Editing an antibody Fv against a DUF3892 protein

Target, a DUF3892 domain-containing protein from Chloroflexota (possibly one domain of it): MARAKFDIVIETVRYAADGRIEMARVFERRGAAFSDHVLLSREKLLEKIKSGKKCVTGQRTEFLAGTFKTDKPVQLIGDFISTSPGANKDLLENTPIF

Starting Fv: VH: EVKLEESGGGLVQPGGSMKLSCAASGFTYNLGTVDWVRQSPEKGLEWVAEIEDKDEGYAIHYAESVKGRFTVSRDDSKSSVYLQMNSLRAEDTGIYYCSGFAKSYWGQGTLVTVSA VL: QVVLTQSPGIMSASPGEKVTITCSASSSVDNIYWFQQKPGTSPKLWIYSTSNLASGVPARFRGSGSGTSYSLTISRMEAEDAATYYCQQNYSNPQTFGGGTKLEIK

The two are predicted to dock like this:
Amino acid sequence: MARAKFDIVIETVRYAADGRIEMARVFERRGAAFSDHVLLSREKLLEKIKSGKKCVTGQRTEFLAGTFKTDKPVQLIGDFISTSPGANKDLLENTPIF
Amino acid sequence: EVKLEESGGGLVQPGGSMKLSCAASGFTYNLGTVDWVRQSPEKGLEWVAEIEDKDEGYAIHYAESVKGRFTVSRDDSKSSVYLQMNSLRAEDTGIYYCSGFAKSYWGQGTLVTVSA
Amino acid sequence: QVVLTQSPGIMSASPGEKVTITCSASSSVDNIYWFQQKPGTSPKLWIYSTSNLASGVPARFRGSGSGTSYSLTISRMEAEDAATYYCQQNYSNPQTFGGGTKLEIK
């Protein structure tokens, strides 16, 4: 089967007082379609990325269900979840806070 | 400190049954998906089964070689995962590991020997 | 299922020597995971998602590759690196492991 370009789209993020991601509001691939909004804790997000899920930031395209305008890939850099190469903290660039 | 500990292995005759346990301690977050992986000199490392966490609906998948004979289950209140093995065969012999959080954590393994 | 073929099966390296272990997949996968195992111990996650070093793994290790061809490289062999290394894929069900590469120190 052709490999999916992404499995998780992070639309908004909440940071804890210490600057780490507390949780993310995402869309998740469920077979051929995407879920509605799901809240992922930092730990759940970390597990999914480590297990090979392709994670990007972005937003759902208005009026086109199941399509997305993606922005940046999300990576693990050391112990950090980041869109920025060389990161020394959690940071999802250009991602609205909720 | 995060620890996983398998138990329940031993010697069993072909056709017999055995139940393995995997106890987790030291987690400040859930263990995530738990895999059972076995190891033998003949086959090396072999994935056996997985059980996903509550957030994923506790979905279960088995290797074809054990489907119908093995049952994985999970009790989050005890931070434990179980592998019920029935109709055991010589080729099921090996060291059985549980592994959690995208295989970031592994127990020490428990030996299962299936021999007449 | 996806068959992972590791090469070589066994090798020796002197301290300071560059080591490369390969993992070839029978069909394309998205990532390869590497595990280190020493005698009498359980496997340890060493490299995840092809190129990311697990916590505590020395910087002399590197993972690379794509498609059907992947490798683990040690820039300068150290005695503590002697172990068996396994590659693994979870892109296609069932999950599968390579047969292992036993790396010995000279």

The site centres on a target helix carrying E43, K44, L46, E47, K48, I49, K50 and S51, with G52, L76, G78 and D79 nearby. The heavy chain starts mainly against E43 to K48, and the light chain around K50 to G52, also reaching L76 and R3. Numbering runs sequentially along each chain, not by an antibody scheme. All structures and binding effects here are computed, not measured. Each trial edits the incumbent, the best design so far, and is compared with it.

1. What does heavy-chain T33W/D53E do to the starting design? Result: The modelled interaction gets much weaker, with no reliable placement of the antibody. T33 in CDR-H1 made a backbone hydrogen bond to target E47, and D53 in CDR-H2 a salt bridge to target K44. Larger side chains may crowd the helix, but neither edit can be singled out.

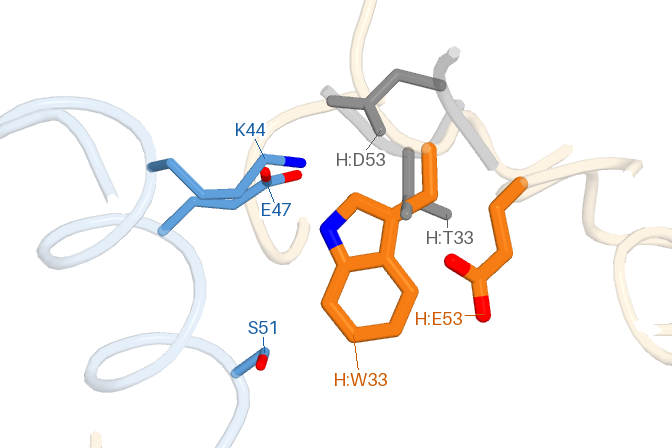
Heavy-chain T33W/D53E overlaid on the earlier pose near target K44, E47 and S51, with old side chains gray, new ones orange and target residues blue. Throughout, dashed lines are the polar contacts of just the one model drawn; the text goes by what most predictions agree on, which may be fewer bonds.

2. What follows from light-chain A54E, in CDR-L2? Result: The modelled interaction gets stronger, and this becomes the incumbent. Alanine had no steady contact, whereas glutamate forms a salt bridge with target K50. Heavy-chain S104 also gains a hydrogen bond to that lysine. The longer, acidic side chain probably helps by reaching a positive charge that alanine could not pair with.

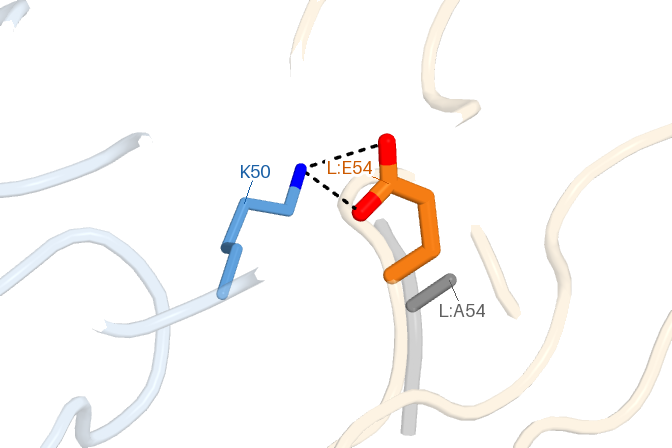
Light-chain A54E beside target K50.

3. How does heavy-chain F101G with light-chain Y48E fare? Result: The modelled interaction is far weaker, and the pose becomes uncertain. F101 in CDR-H3 lay against target E43, L46 and E47, and framework Y48 against target K50 and L76. Losing both rings plausibly removes too much contact surface, and glycine may also loosen the loop.

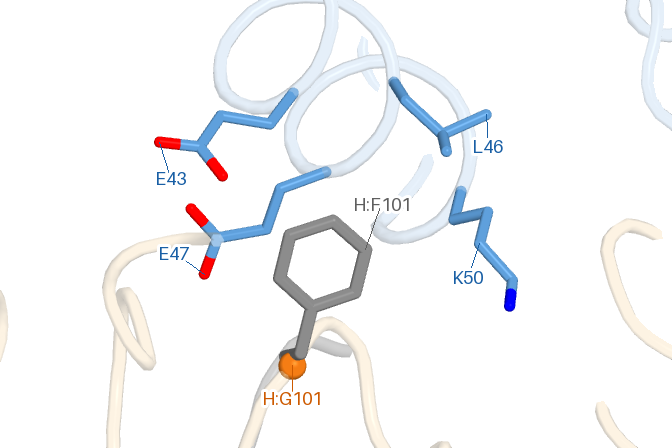
Heavy-chain F101G overlaid on the earlier pose, with target E43, L46, E47 and K50.

4. What happens with light-chain Y48S/S49L? Result: A stronger modelled interaction makes this the incumbent. Serine 48 gives up the tyrosine's contact with target L76 and only grazes K50. In CDR-L2, leucine 49 settles against target I49, K50 and L76, where serine made only glancing contact. Light-chain N52 gains contact with target L76 and a hydrogen bond to the G78 backbone, and heavy-chain D55 pairs with target K44. Shifting bulk from 48 to 49 may fit this nonpolar patch better, though the edits are not tested separately.

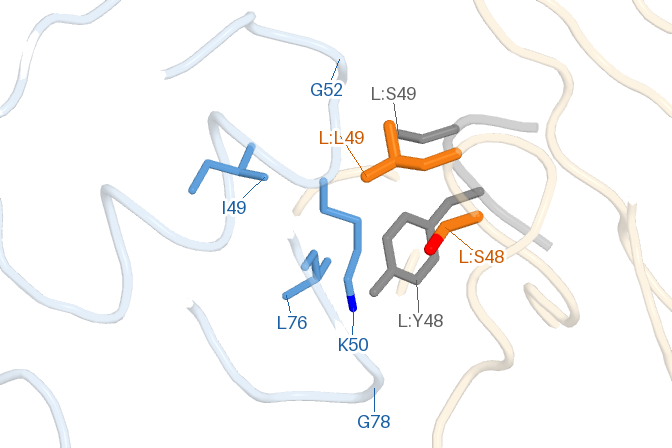
Light-chain Y48S/S49L with target I49, K50, G52, L76 and G78.

5. What is the effect of heavy-chain A102H with light-chain Y33F? Result: The modelled interaction weakens sharply. In CDR-H3, A102 touched target K50 and S51, while histidine touches E47 and S51. In CDR-L1, phenylalanine lacks the hydroxyl with which Y33 bonded to the target backbone at K50, S51 and G52. Light-chain N90 also loses its bond to the target S51 backbone. Lost hydrogen bonds and crowding could both contribute.

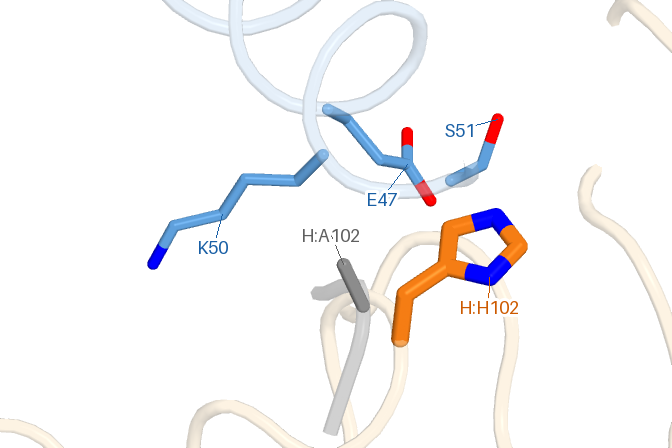
Heavy-chain A102H with target E47, K50 and S51.

6. Where does light-chain S28T/E54K lead? Result: It gives a much weaker modelled interaction and no dependable pose. S28 in CDR-L1 had no steady contact, but E54 paired with target K50. Replacing that attraction with like charges is the likelier cause, although the edits come together.

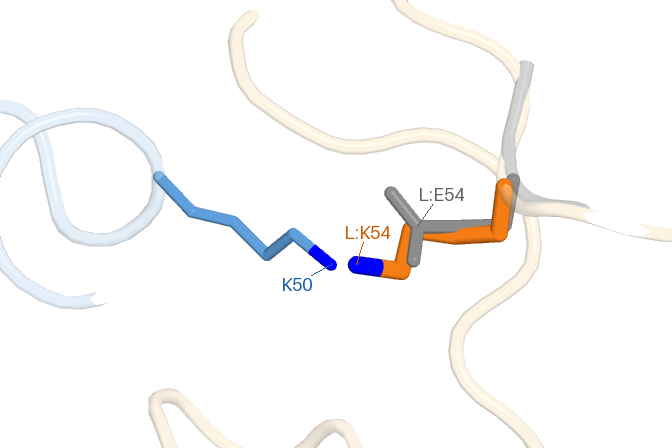
Light-chain E54K overlaid on the earlier pose beside target K50.

7. What does heavy-chain T28K, in CDR-H1, do? Result: The modelled interaction gets weaker. Neither side chain steadily touches the target. Elsewhere, light-chain Y33 loses its bond to the target S51 backbone, while light-chain D30 and Y91 gain interactions with target R3. These contacts offer no clear explanation.

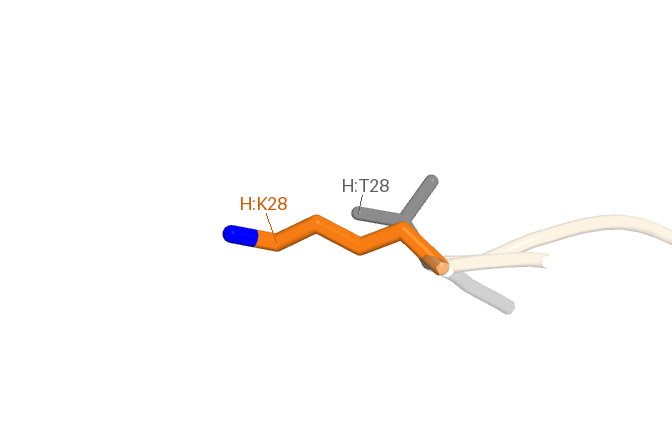
Heavy-chain T28K, with no target residue close enough to draw.

8. How does heavy-chain G32L/F101L compare? Result: The modelled interaction strengthens, and both edits pass into the incumbent. Glycine in CDR-H1 only brushed target E47, whereas leucine rests against E43, K44 and E47. L101 keeps contact with target E43 and E47 but loses L46. Heavy-chain T33 adds a hydrogen bond to target E47 and heavy-chain E56 engages target K44, while light-chain bonds to target K54 and G52 drop away. Charged side chains have nonpolar stems, and covering these with leucines may explain the gain.

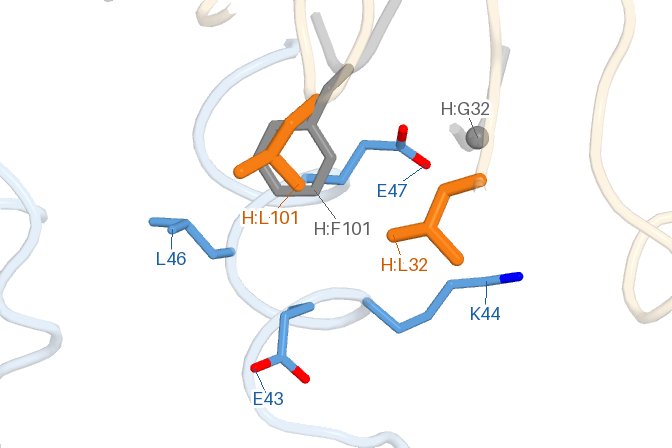
Heavy-chain G32L/F101L with target E43, K44, L46 and E47.

9. What comes of light-chain Y91R, in CDR-L3? Result: The modelled interaction stays about the same, so the incumbent stands. The tyrosine has no steady contact in the incumbent, and arginine brings a positive charge near target R3. The lack of a clear penalty suggests that this edge of the interface matters little.

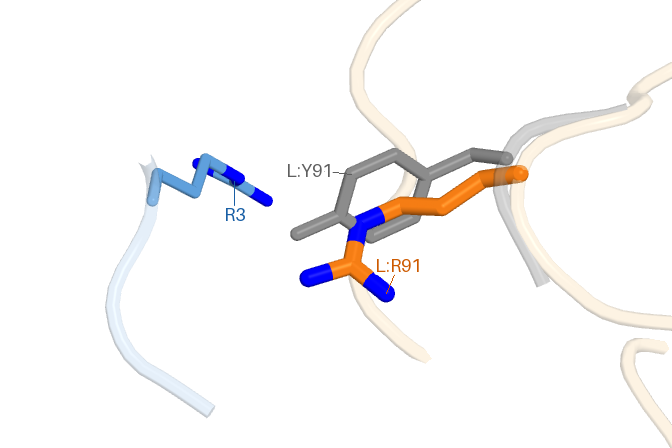
Light-chain Y91R near target R3.

10. What about heavy-chain A102Y with light-chain L49Y? Result: The modelled interaction is much weaker, and the antibody cannot be placed with confidence. A102 sat against target K50 and S51, and L49 against target I49, K50 and L76. Either spot may be too tight for a tyrosine ring.

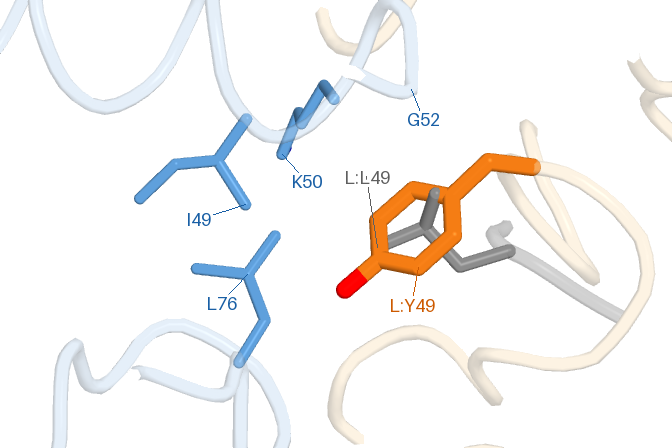
Light-chain L49Y with target I49, K50, G52 and L76.

11. How does heavy-chain Y29S/S104T turn out? Result: There is little change in the modelled interaction, and neither edit is kept. In CDR-H1, serine only skims target S41 and E43, where tyrosine leaned on E43. In CDR-H3, threonine preserves the hydrogen bond to target K50. Heavy-chain T28 gains bonds to target E43 as heavy-chain T33 loses one to target E47, so gains and losses may cancel.

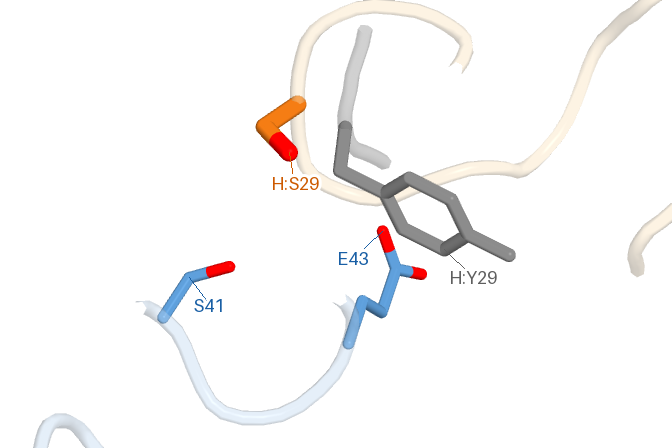
Heavy-chain Y29S with target S41 and E43.

12. What does light-chain Y33S do? Result: It weakens the modelled interaction. Tyrosine lay against target K50 and bonded to the backbone of K50 and S51, while serine makes no steady contact. Heavy-chain A102 and light-chain N90 both lose hold of target S51. Given the phenylalanine in trial 5, this position seems to need both a hydroxyl and the length to deliver it.

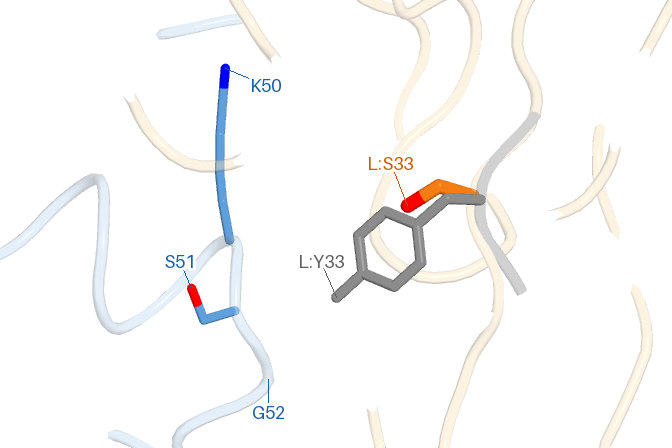
Light-chain Y33S with target K50, S51 and G52.

13. What happens when heavy-chain L101F and light-chain L49S restore the starting residues? Result: The modelled interaction gets far weaker. F101 regains target L46, but S49 loses target L76 and scarcely reaches I49 and K50. Heavy-chain L32, T33 and E56 also lose contacts along the target helix. With light-chain 48 already serine, the nonpolar patch is probably left poorly covered, though the phenylalanine may share responsibility.

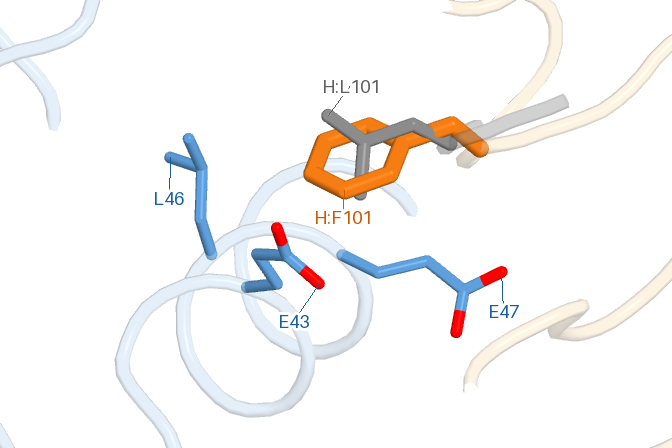
Heavy-chain L101F with target E43, L46 and E47.

14. How does heavy-chain A102S with light-chain S48Y perform? Result: A large weakening of the modelled interaction follows. S102 trades contact with target S51 for a hydrogen bond to the E47 backbone, and Y48 reaches target L76 as well as K50. However, light-chain L49 loses target I49, and light-chain Y33 loses its contact with target K50 and its bond to S51. The new contacts may come at the cost of more useful ones.

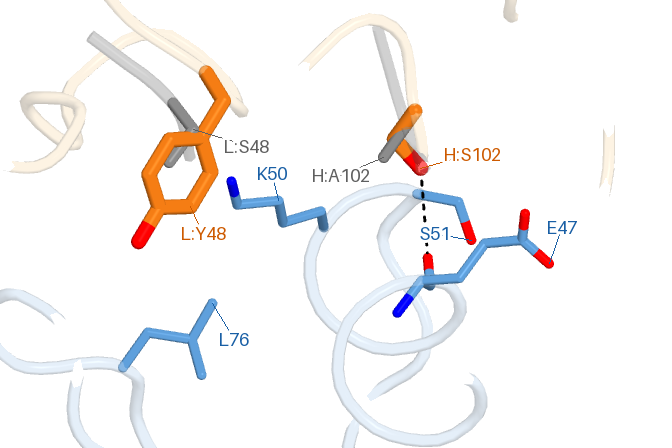
Heavy-chain A102S and light-chain S48Y with target E47, K50, S51 and L76.

15. What is the outcome of light-chain S48D/N52Q? Result: The modelled interaction weakens greatly, leaving no trustworthy pose. S48 touched target K50, while N52 in CDR-L2 touched target L76 and bonded to the G78 backbone. Aspartate may be costly to bury, or glutamine too long for that bond. Both trials placing an acid at 48 fare poorly, but each includes another edit.

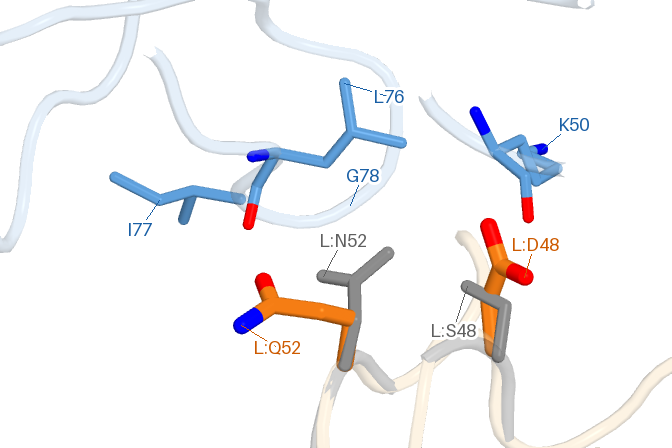
Light-chain S48D/N52Q overlaid on the earlier pose, with target K50, L76, I77 and G78.

16. What does heavy-chain E56W, in CDR-H2, do? Result: The modelled interaction becomes much weaker. Glutamate formed salt bridges with target K44 and K48, despite lying near target E28. Tryptophan rests against target K48 and K53 but carries no charge. Charge pairing appears to be worth more here than a broad aromatic surface.

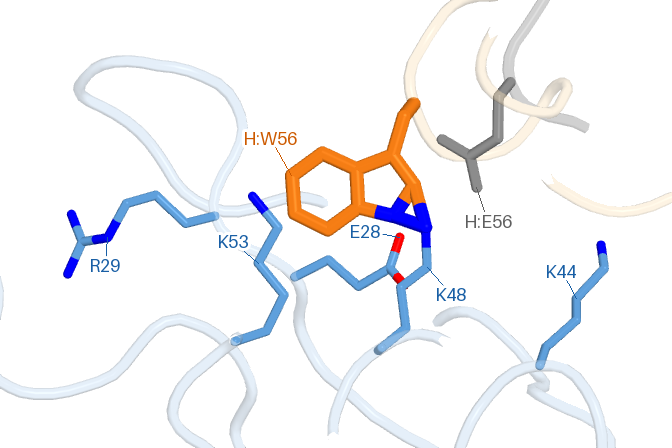
Heavy-chain E56W with target E28, R29, K44, K48 and K53.

17. How does heavy-chain Y29S with light-chain S48Y fare? Result: The modelled interaction is weaker. S29 swaps contact with target E43 for a hydrogen bond to S41, and Y48 adds contact with target L76. Heavy-chain T33, E56 and A102 lose contacts with target E47, K44 and S51, respectively. Since Y29S is tolerated in trial 11 and S48Y also features in trial 14, suspicion falls on a tyrosine next to light-chain L49.

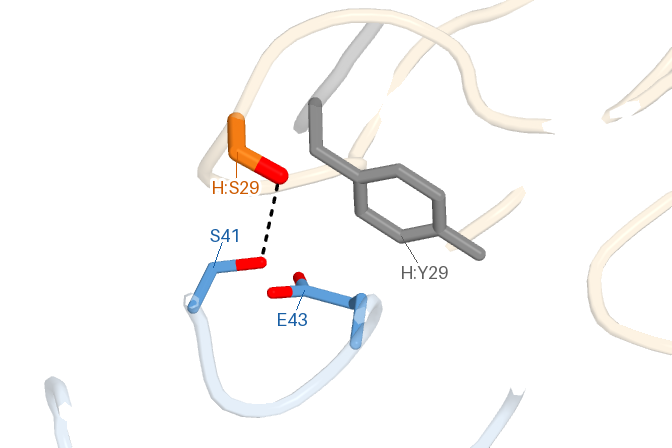
Heavy-chain Y29S with target S41 and E43.

The best design overall comes from trial 8 and combines heavy-chain G32L/F101L with light-chain Y48S/S49L/A54E. Its modelled interaction is much stronger than the starting design's, and its interface is predicted with confidence.

Final Fv: VH: EVKLEESGGGLVQPGGSMKLSCAASGFTYNLLTVDWVRQSPEKGLEWVAEIEDKDEGYAIHYAESVKGRFTVSRDDSKSSVYLQMNSLRAEDTGIYYCSGLAKSYWGQGTLVTVSA VL: QVVLTQSPGIMSASPGEKVTITCSASSSVDNIYWFQQKPGTSPKLWISLTSNLESGVPARFRGSGSGTSYSLTISRMEAEDAATYYCQQNYSNPQTFGGGTKLEIK

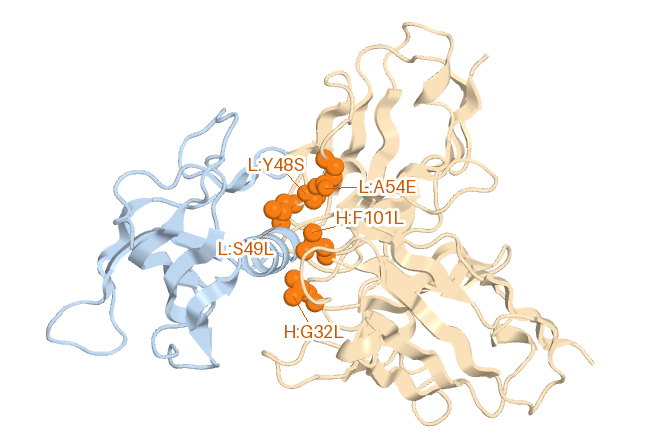
The final complex, with the target pale blue, the binder pale orange and side chains that differ from the start as orange spheres.

For this target, the predictions favor acids facing the helix lysines: heavy-chain E56 for target K44 and K48, and light-chain E54 for target K50. They favor light-chain Y33, whose hydroxyl reaches the target backbone at K50 and S51. On evidence from paired edits, they also favor leucines at heavy-chain 32 and 101 against target E43 and E47, and at light-chain 49 over target I49 and L76, with a small serine at light-chain 48 and alanine at heavy-chain 102. The best design retains heavy-chain T33 and D53 and light-chain N52 as polar contacts, while heavy-chain 29 and light-chain 91 look more tolerant.

The predictions argue against removing or reversing the paired acids, shortening light-chain Y33, or putting lysine at heavy-chain 28. More tentatively, they discourage acids at light-chain 48 and added rings at heavy-chain 33 and 102 or light-chain 48 and 49.